# Reading a nanobody interface on a phage connector protein

The target is a phage gp6-like head-tail connector protein from bacteria, and the sequence used here may be just one domain of it.

Target sequence: MIVTLNEAKKYLRVDHDDDDTIIRKFIRAAETLCEGTLRKAVEPVPINKVAALFAVAYLYEHRESADMDELTRMLRYILATEREVAF

The site is largely helical. It offers nonpolar side chains such as Val50, Phe54, Met74 and Ile78, polar ones such as Glu61 and His62, and a short tail ending in Phe87. The binder is a 122-residue nanobody, whose framework supports three binding loops, CDR1, CDR2 and CDR3.

Starting design: DVQLVESGGGLVQPGGSLRLSCAASGRTDGILFMGWFRQAPGKEREFIGAIDRVFNEAYYALSEKGRFTISRDNSKNTLYLQMNSLRPEDTAVYYCAAKALYLRKPKIEEYWGQGTLVTVSS

Predicted complex (target, then binder):
């Protein structure tokens, strides 16, 4: 896994443990989405970790109302800088 | 809205150094990446590199030869480009850009400065 629970909680600004189980689920989901976007294993480099953290934050904010096509498009936007010479 | 203002451009001799700054103002809380581009006369705009706002780790275009360094002030609203060993082919307008990603009303925004001219000539 490319991000830890602590990293995710710091990014989310969550200072309690009540959501630890669901946050771990979002971390796994975020890694899967990044793997699909990169079409390879996700290396634990900063841009990939930032993409994963964004996906976790999106899922945490939207929960059951998450639009996975929207999230995938946003992740593609972030991860394009890792795949190509681009911003 | 985010405003980006570049500064520090000017005339420099070959072999010299120059440090560019980019001040970000406005609603900067959604900015996830800041970066530098340049456009030489008659050429397409070229990515130089960027830095993330989470880990403050810079990354560079594959064509970058290591003469340029990107950094941020810890106050998080100013981006820098340190350029060393400058050559006439580095003459270009240099642009600061920001990628902002927002969560609640999810959207992606790109912001661009108006650019600062760097001329490398003897």
């Amino acid at each position: 896994m490319i991000v830890t629970l602590n990293e995710a909680k710091k990014y989310l600004r969550v200072d309690h443990d009540d959501d630890d189980t669901i946050i771990r689920k979002f971390i796994r989901a975020a890694e899967t989405l990044c793997e699909g976007t990169l079409r390879k294993a996700v290396e634990p480099v900063p841009i990939n970790k930032v993409a994963a953290l964004f996906a976790v934050a999106y899922l945490y904010e939207h929960r059951e109302s998450a639009d996975m096509d929207e999230l995938t498009r946003m992740l593609r936007y972030i991860l394009a800088t890792e795949r190509e010479v681009a911003f | 809205d985010v405003q980006l203002v570049e500064s520090g451009g000017g005339l420099v001799q070959p072999g010299g150094s120059l440090r560019l700054s980019c001040a970000a103002s406005g609603r900067t809380d959604g900015i996830l990446f800041m970066g530098w581009f340049r456009q030489a006369p008659g050429k397409e705009r070229e990515f130089i590199g960027a830095i993330d706002r989470v880990f403050n780790e810079a990354y560079y275009a594959l064509s970058e030869k290591g003469r340029f360094t990107i950094s941020r002030d810890n106050s998080k609203n100013t981006l820098y480009l340190q350029m060393n060993s400058l050559r006439p082919e580095d003459t270009a307008v240099y642009y600061c850009a920001a990628k902002a990603l927002y969560l609640r009303k999810p959207k992606i925004e790109e912001y661009w400065g108006q650019g600062t001219l760097v001329t490398v000539s003897s």

Residues are numbered sequentially along each chain, not by an antibody scheme. Every structure and every judgement of binding here comes from computation, with nothing measured. Each variant makes one edit to the best design so far, initially the starting design, and is ranked against it.

## 1. Phe55 to Val

Q: The binder's Phe55, in CDR2, lies against the target's Pro46, Lys49, Val50 and Leu53. What is the verdict on changing it to Val?

A: Strongly detrimental, by prediction. The variant has no reliable modelled pose, so its contacts are unknown. Valine is probably too short to cover the stretch of helix that the ring spans.

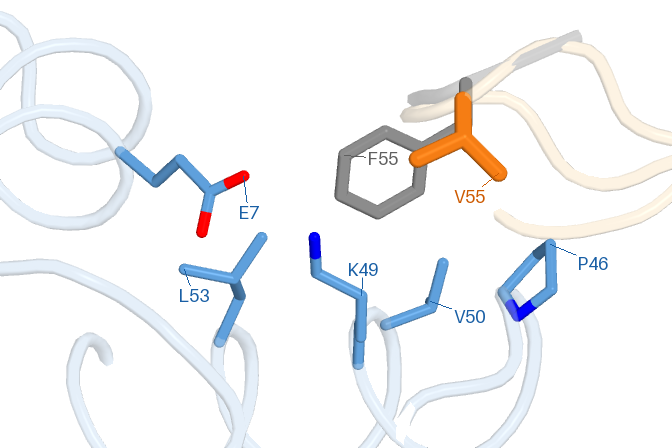
Phe55 (gray) to Val (orange), laid onto the earlier design's pose, with the target's Pro46, Lys49, Val50 and Leu53 in blue. These views use one predicted model apiece and draw its polar contacts as dashes; the discussion ignores those that don't recur across predictions.

## 2. Phe55 to Leu

Q: Consider the same binder ring, resting on the target's Pro46, Lys49, Val50 and Leu53. Does Phe55 to Leu give better affinity than the best design so far has?

A: No, predicted affinity is much poorer, and again the binder cannot be placed with confidence. With both valine and leucine falling short, this patch seems to need a broad, flat side chain as well as a nonpolar one.

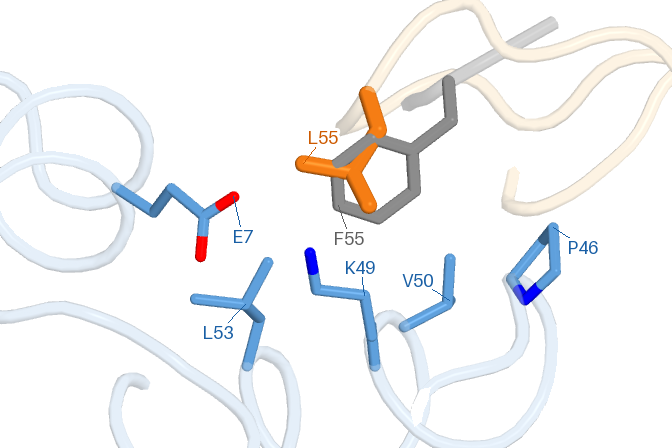
Phe55 to Leu beside the target's Glu7, Pro46, Lys49, Val50 and Leu53.

## 3. Ala50 to Asp

Q: The methyl group of the binder's Ala50, in CDR2, touches the target's Phe87. Is binding better after Ala50 to Asp, or not?

A: It is predicted to be far worse, with no trustworthy pose. Aspartate would put a negative charge beside a nonpolar ring, where it would likely shed water without finding a partner in return.

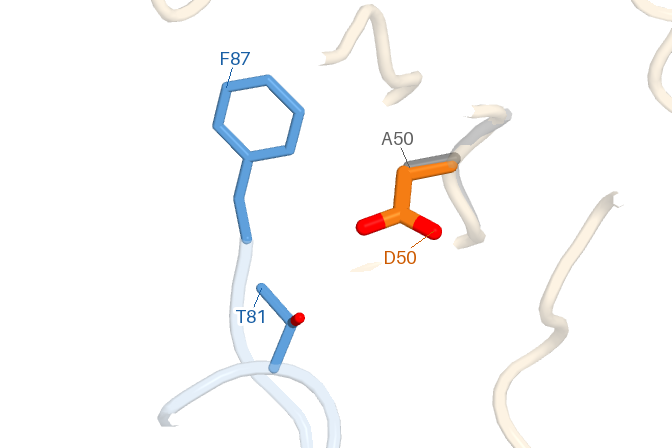
Ala50 to Asp, overlaid on the earlier design's pose, near the target's Thr81 and Phe87.

## 4. Ala98 to Met

Q: The binder's Ala98, at the base of CDR3, only grazes the target's Phe87. Suppose we are deciding whether to order the Ala98 to Met variant. Should we expect better or worse binding?

A: Neither, as predicted binding is about the same, so Ala98 stays. Methionine also hardly reaches Phe87, which suggests that its extra length adds little to the interface. Elsewhere, the binder's Arg53 comes near the target's similarly charged Arg13, with no evident net cost.

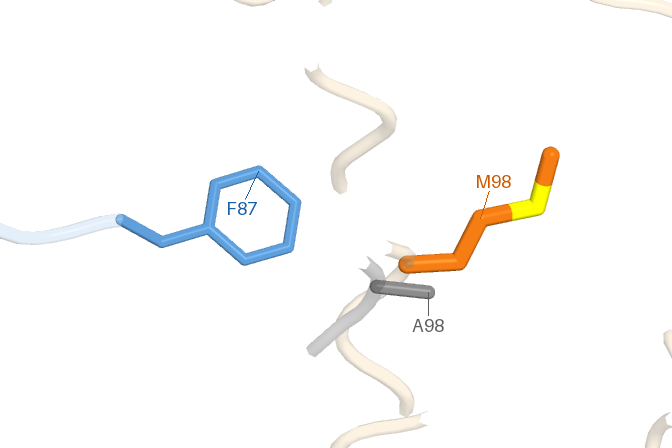
Ala98 to Met with the target's Phe87.

## 5. Lys99 to His

Q: In CDR3, the binder's Lys99 lies along the target's Tyr77 and Phe87 and hydrogen-bonds to the backbone of both. Does Lys99 to His favour binding or disfavour it?

A: It heavily disfavours predicted binding, and no dependable arrangement emerges. Lysine is long, slender and flexible, and histidine's short, stiff ring may be unable to follow the same path past the two aromatic residues.

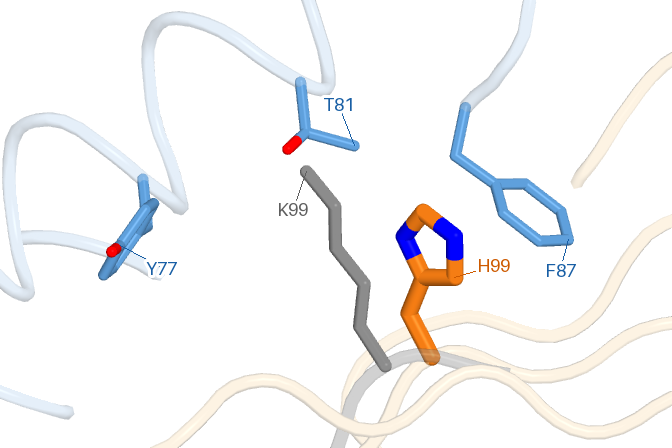
Lys99 to His among the target's Tyr77, Thr81 and Phe87.

## 6. Tyr59 to Leu

Q: The binder's Tyr59, in CDR2, makes only glancing contact with the target's Ile47. What is the verdict on Tyr59 to Leu?

A: Very detrimental in the prediction, which leaves the pose uncertain. So faint a contact does not explain so large a loss. The ring may help support the binder's own surface.

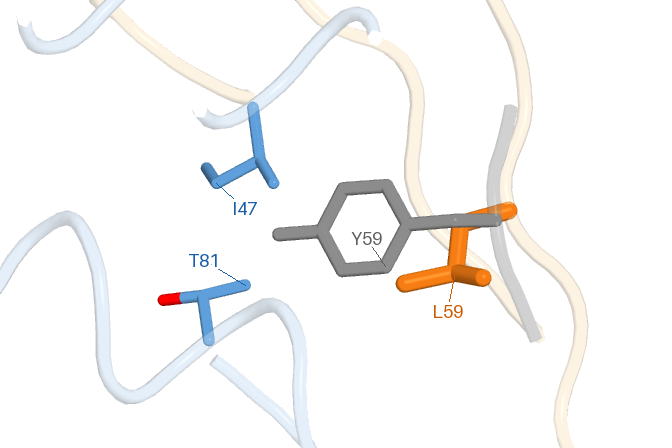
Tyr59 to Leu near the target's Ile47 and Thr81.

## 7. Arg104 to His

Q: The binder's Arg104, in CDR3, leans on the target's Glu61 and forms a salt bridge with it. Does Arg104 to His improve affinity?

A: No, computed affinity is far poorer, and the variant has no convincing pose. Histidine is shorter and mostly uncharged at neutral pH, so it plausibly lacks both arginine's reach and its attraction to glutamate.

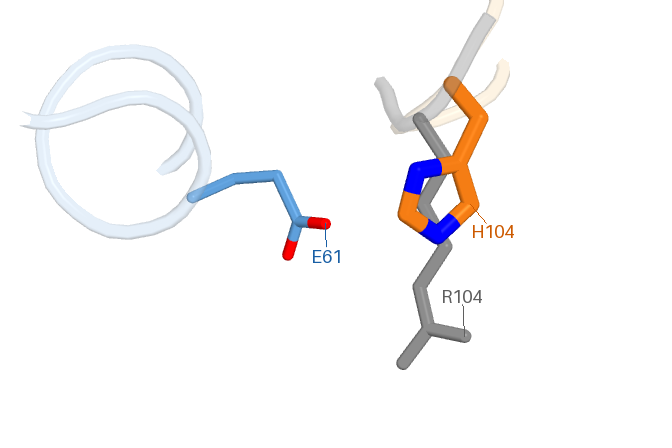
Arg104 to His, placed on the earlier design's pose, with the target's Glu61.

## 8. Leu101 to Phe

Q: The binder's Leu101, in CDR3, nestles among the target's Phe54, Tyr77 and Ile78. Is binding better after Leu101 to Phe?

A: No, it is expected to be much worse, and the modelled complex is too uncertain to read. Both side chains are nonpolar, so shape is the likely cause. A wider, rigid ring may crowd a space that leucine already fills.

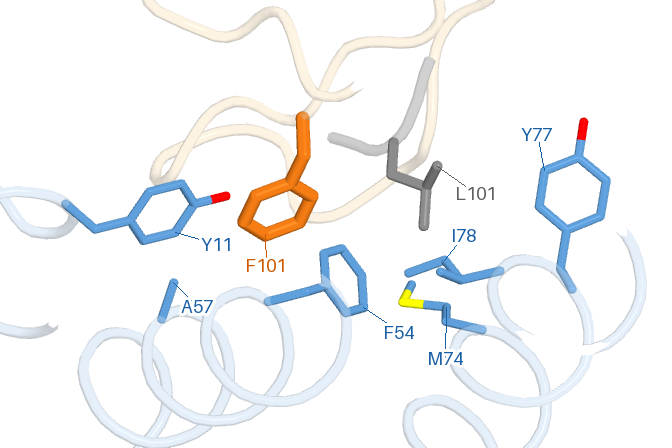
Leu101 to Phe with the target's Phe54, Met74, Tyr77 and Ile78.

## 9. Lys99 to Leu

Q: Return to the binder's Lys99, which touches the target's Tyr77 and Phe87 and bonds to their backbone. If we order Lys99 to Leu, should we expect a better or a worse binder?

A: Worse, as predicted binding drops sharply and no pose is secure. Leucine could suit aromatic neighbours chemically, but it is shorter than lysine and forked, which may be a poor fit here.

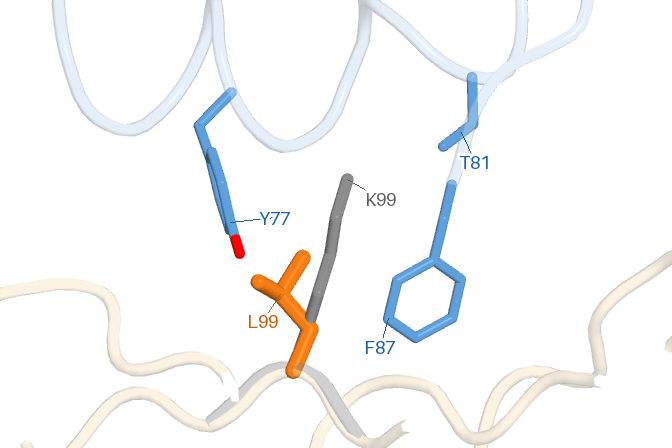
Lys99 to Leu, superposed on the earlier design's pose, with the target's Tyr77, Thr81 and Phe87.

## 10. Lys107 to Leu

Q: The binder's Lys107, in CDR3, just brushes the target's Met74. Does Lys107 to Leu favour binding or disfavour it?

A: It disfavours predicted binding, plainly though less severely than the earlier losses. The pose is unreliable, and the one marginal contact offers no clear explanation. Perhaps this part of the loop behaves better with a water-loving side chain.

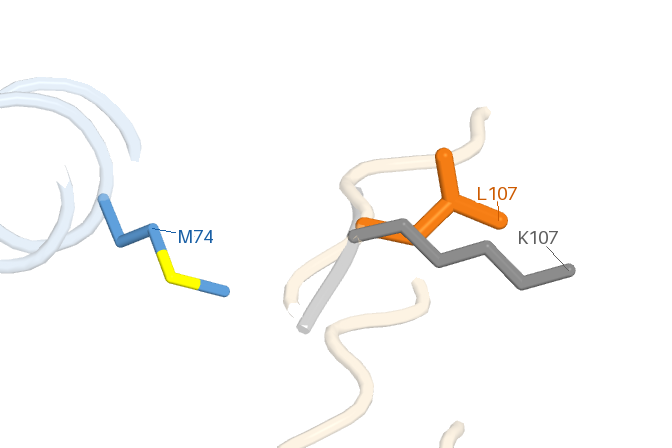
Lys107 to Leu beside the target's Met74.

## 11. Asp52 to Met

Q: The binder's Asp52, a charged residue in CDR2, sits against the target's nonpolar Val50. What is the verdict on Asp52 to Met?

A: Highly detrimental, as computed, with no credible placement of the binder. Methionine may be too long for the space. Aspartate also often steadies turns through hydrogen bonds, so the edit could disturb CDR2 itself.

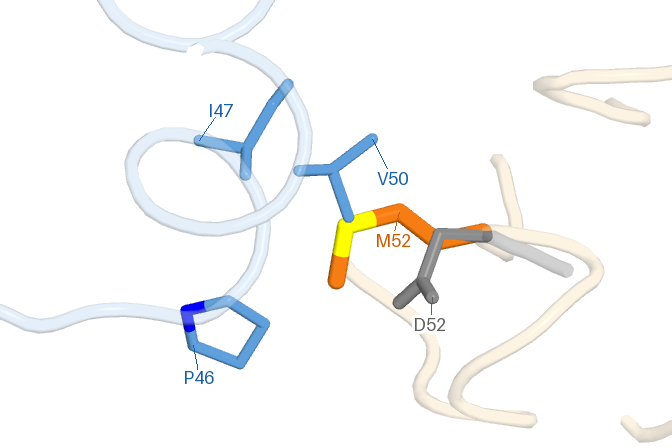
Asp52 to Met, laid onto the earlier design's pose, with the target's Pro46, Ile47 and Val50.

## 12. Lys99 to Tyr

Q: The binder's Lys99 has two aromatic partners, the target's Tyr77 and Phe87. Does Lys99 to Tyr give better affinity than the best design so far has?

A: No, modelled affinity is much poorer, and no new contacts can be trusted. Like histidine and leucine, tyrosine is wider than lysine, which points to a narrow space. The starting design remains the best so far.

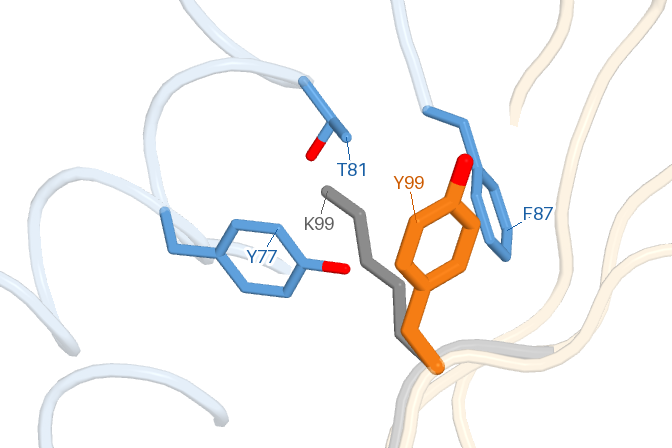
Lys99 to Tyr, overlaid on the earlier design's pose, near the target's Tyr77, Thr81 and Phe87.

## 13. Leu103 to Val

Q: The binder's Leu103, in CDR3, contacts the target's Phe54, Ala57 and Tyr58, while its backbone hydrogen-bonds to the target's His62. Is binding better after Leu103 to Val, or not?

A: Better, yes, and by a large predicted margin. Valine keeps all those contacts and adds one with the target's Glu61. Its compact side chain may let the loop sit more comfortably against the helix. This variant becomes the best design so far, and Val103 is carried forward.

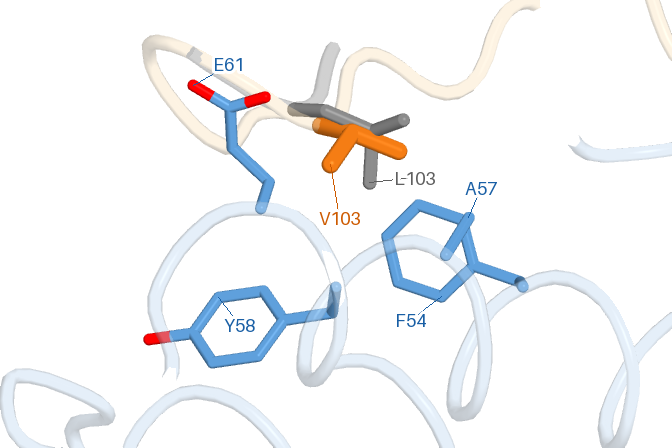
Leu103 to Val with the target's Phe54, Ala57, Tyr58 and Glu61.

## 14. Val103 to Tyr

Q: The binder's Val103 now touches the target's Phe54, Ala57, Tyr58 and Glu61, with its backbone bonded to His62. Suppose we order Val103 to Tyr. Is it likely to bind better or worse?

A: Far worse, according to the prediction, and without a settled pose. Valine outranks both leucine and tyrosine, which suggests limited room at this position. Val103 stays.

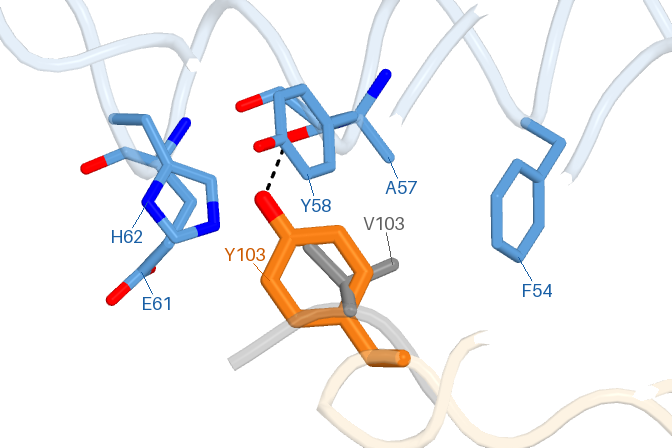
Val103 to Tyr beside the target's Phe54, Ala57, Tyr58, Glu61 and His62.

## 15. Lys99 to Met

Q: In the best design so far, the binder's Lys99 rests on the target's Tyr77 and Phe87, with a hydrogen bond to the backbone of Phe87 alone. Does Lys99 to Met favour binding or disfavour it?

A: It favours predicted binding, and Met99 is carried forward with Val103. Methionine gives up the hydrogen bond and lies against the target's Ile78 and Phe87. Meanwhile, the binder's Tyr59 gains contact with the target's Pro46, and the binder's Ala50 loses contact with Phe87.

Methionine is unbranched and flexible like lysine, so a slender shape seems to matter more than charge. The comparison is imperfect, because histidine, leucine and tyrosine are tested only in the design with Leu103.

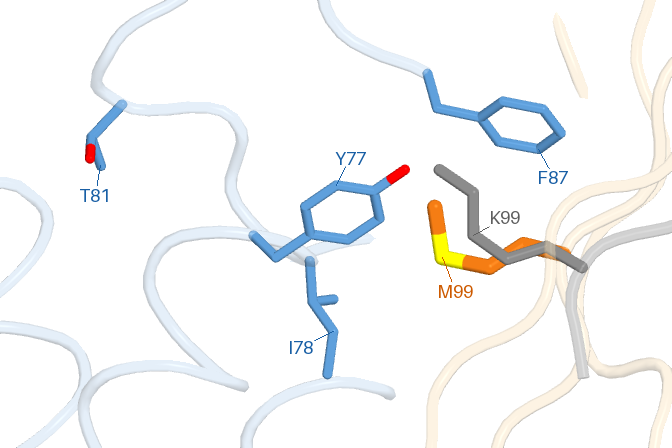
Lys99 to Met among the target's Tyr77, Ile78, Thr81 and Phe87.

## 16. Arg104 to Tyr

Q: The binder's Arg104 still touches the target's Glu61, though now without a salt bridge. What is the verdict on Arg104 to Tyr?

A: Severely detrimental, by prediction, and the pose is in doubt, so Arg104 stays. A broken salt bridge cannot be the explanation this time. A long, flexible, positive side chain may simply suit this acidic spot better than the ring of either tyrosine or histidine.

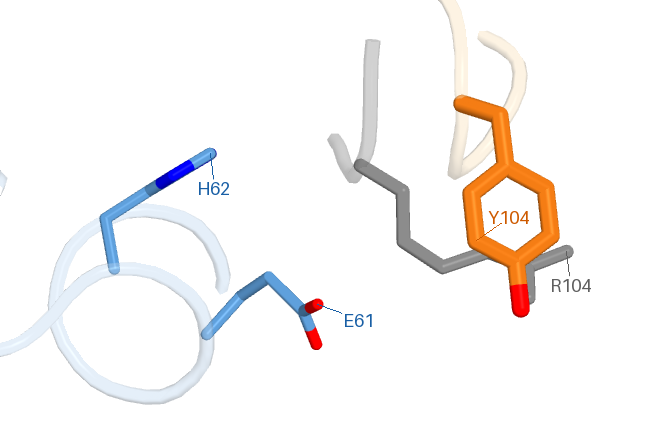
Arg104 to Tyr, placed on the earlier design's pose, with the target's Glu61 and His62.

## 17. Pro106 to Ala

Q: The binder's Pro106, in CDR3, meets the target's Tyr58, His62, Glu70 and Met74. Does Pro106 to Ala give better affinity?

A: No, predicted affinity is far poorer, and Pro106 stays. Alanine still reaches Glu70 and Met74 but loses Tyr58 and His62. Proline's ring probably serves twice, supplying contact surface and restraining the loop's backbone.

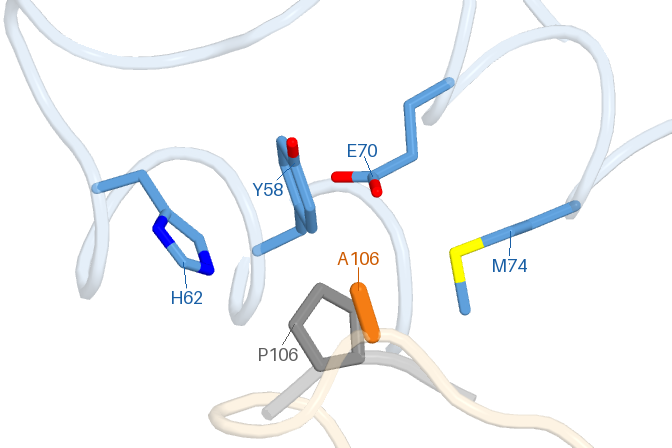
Pro106 to Ala with the target's Tyr58, His62, Glu70 and Met74.

## 18. Leu32 to Ala

Q: The binder's Leu32, in CDR1, currently touches the target's Tyr11 and Val50. Is binding better after Leu32 to Ala, or not?

A: Better, yes, in the prediction, and Ala32 is kept. Alanine loses Tyr11 and scarcely reaches Val50, while the binder's framework residue Phe37 gains contact with the target's Ala86. The local contacts do not explain the gain, though removing bulk may let the whole binder settle a little differently.

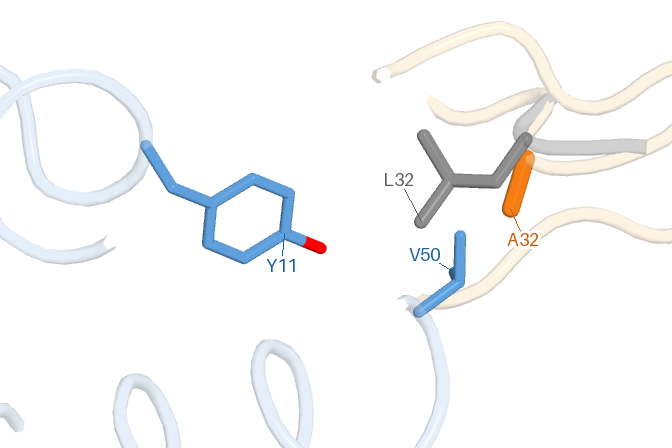
Leu32 to Ala near the target's Tyr11 and Val50.

## The resulting design

The best design overall is variant 18, which combines Leu103 to Val, Lys99 to Met and Leu32 to Ala. It has a confidently modelled interface and ranks far above the starting design in predicted binding.

Final design: DVQLVESGGGLVQPGGSLRLSCAASGRTDGIAFMGWFRQAPGKEREFIGAIDRVFNEAYYALSEKGRFTISRDNSKNTLYLQMNSLRPEDTAVYYCAAMALYVRKPKIEEYWGQGTLVTVSS

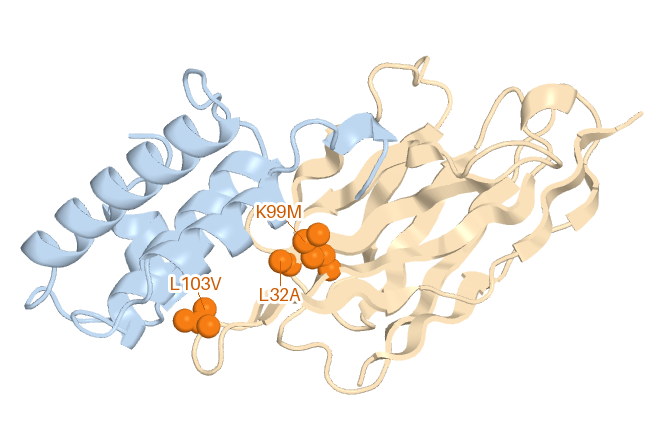
The whole final complex, with the target in pale blue, the binder in pale orange, and the binder's edited Ala32, Met99 and Val103 side chains as orange spheres.

## What this target wants from a binder

The predictions favour a mostly nonpolar surface with closely fitted side chains. In CDR3, that means slender Met99 against the target's Phe87, medium-sized Leu101 against its Phe54 and Ile78, compact Val103 beside its Ala57, and rigid Pro106 by its Tyr58 and Met74. The binder's long, positive Arg104 is preferred next to the target's Glu61. Hydrogen bonds run from the binder's Val103 backbone to the target's His62, and from the binder's Glu110 to the target's Tyr77.

Around the target's Val50, the predictions favour a broad ring at binder position 55, a short aspartate at 52 and a small residue at 32. The binder's Phe33, Phe37 and Ala97 surround the target's Phe87, and the binder's Ile108 covers the target's Met74, Tyr77 and Ile78, though no variant tests these four positions.

The edits to avoid in the binder, going by these predictions, are rings or branches at 99, added bulk at 101 or 103, smaller side chains at 55 or 106, rings at 104 and a negative charge at 50. Even the binder's Tyr59 and Lys107, which hardly touch the target at first, fare poorly as leucine, so light contact alone does not mark a position as free to change.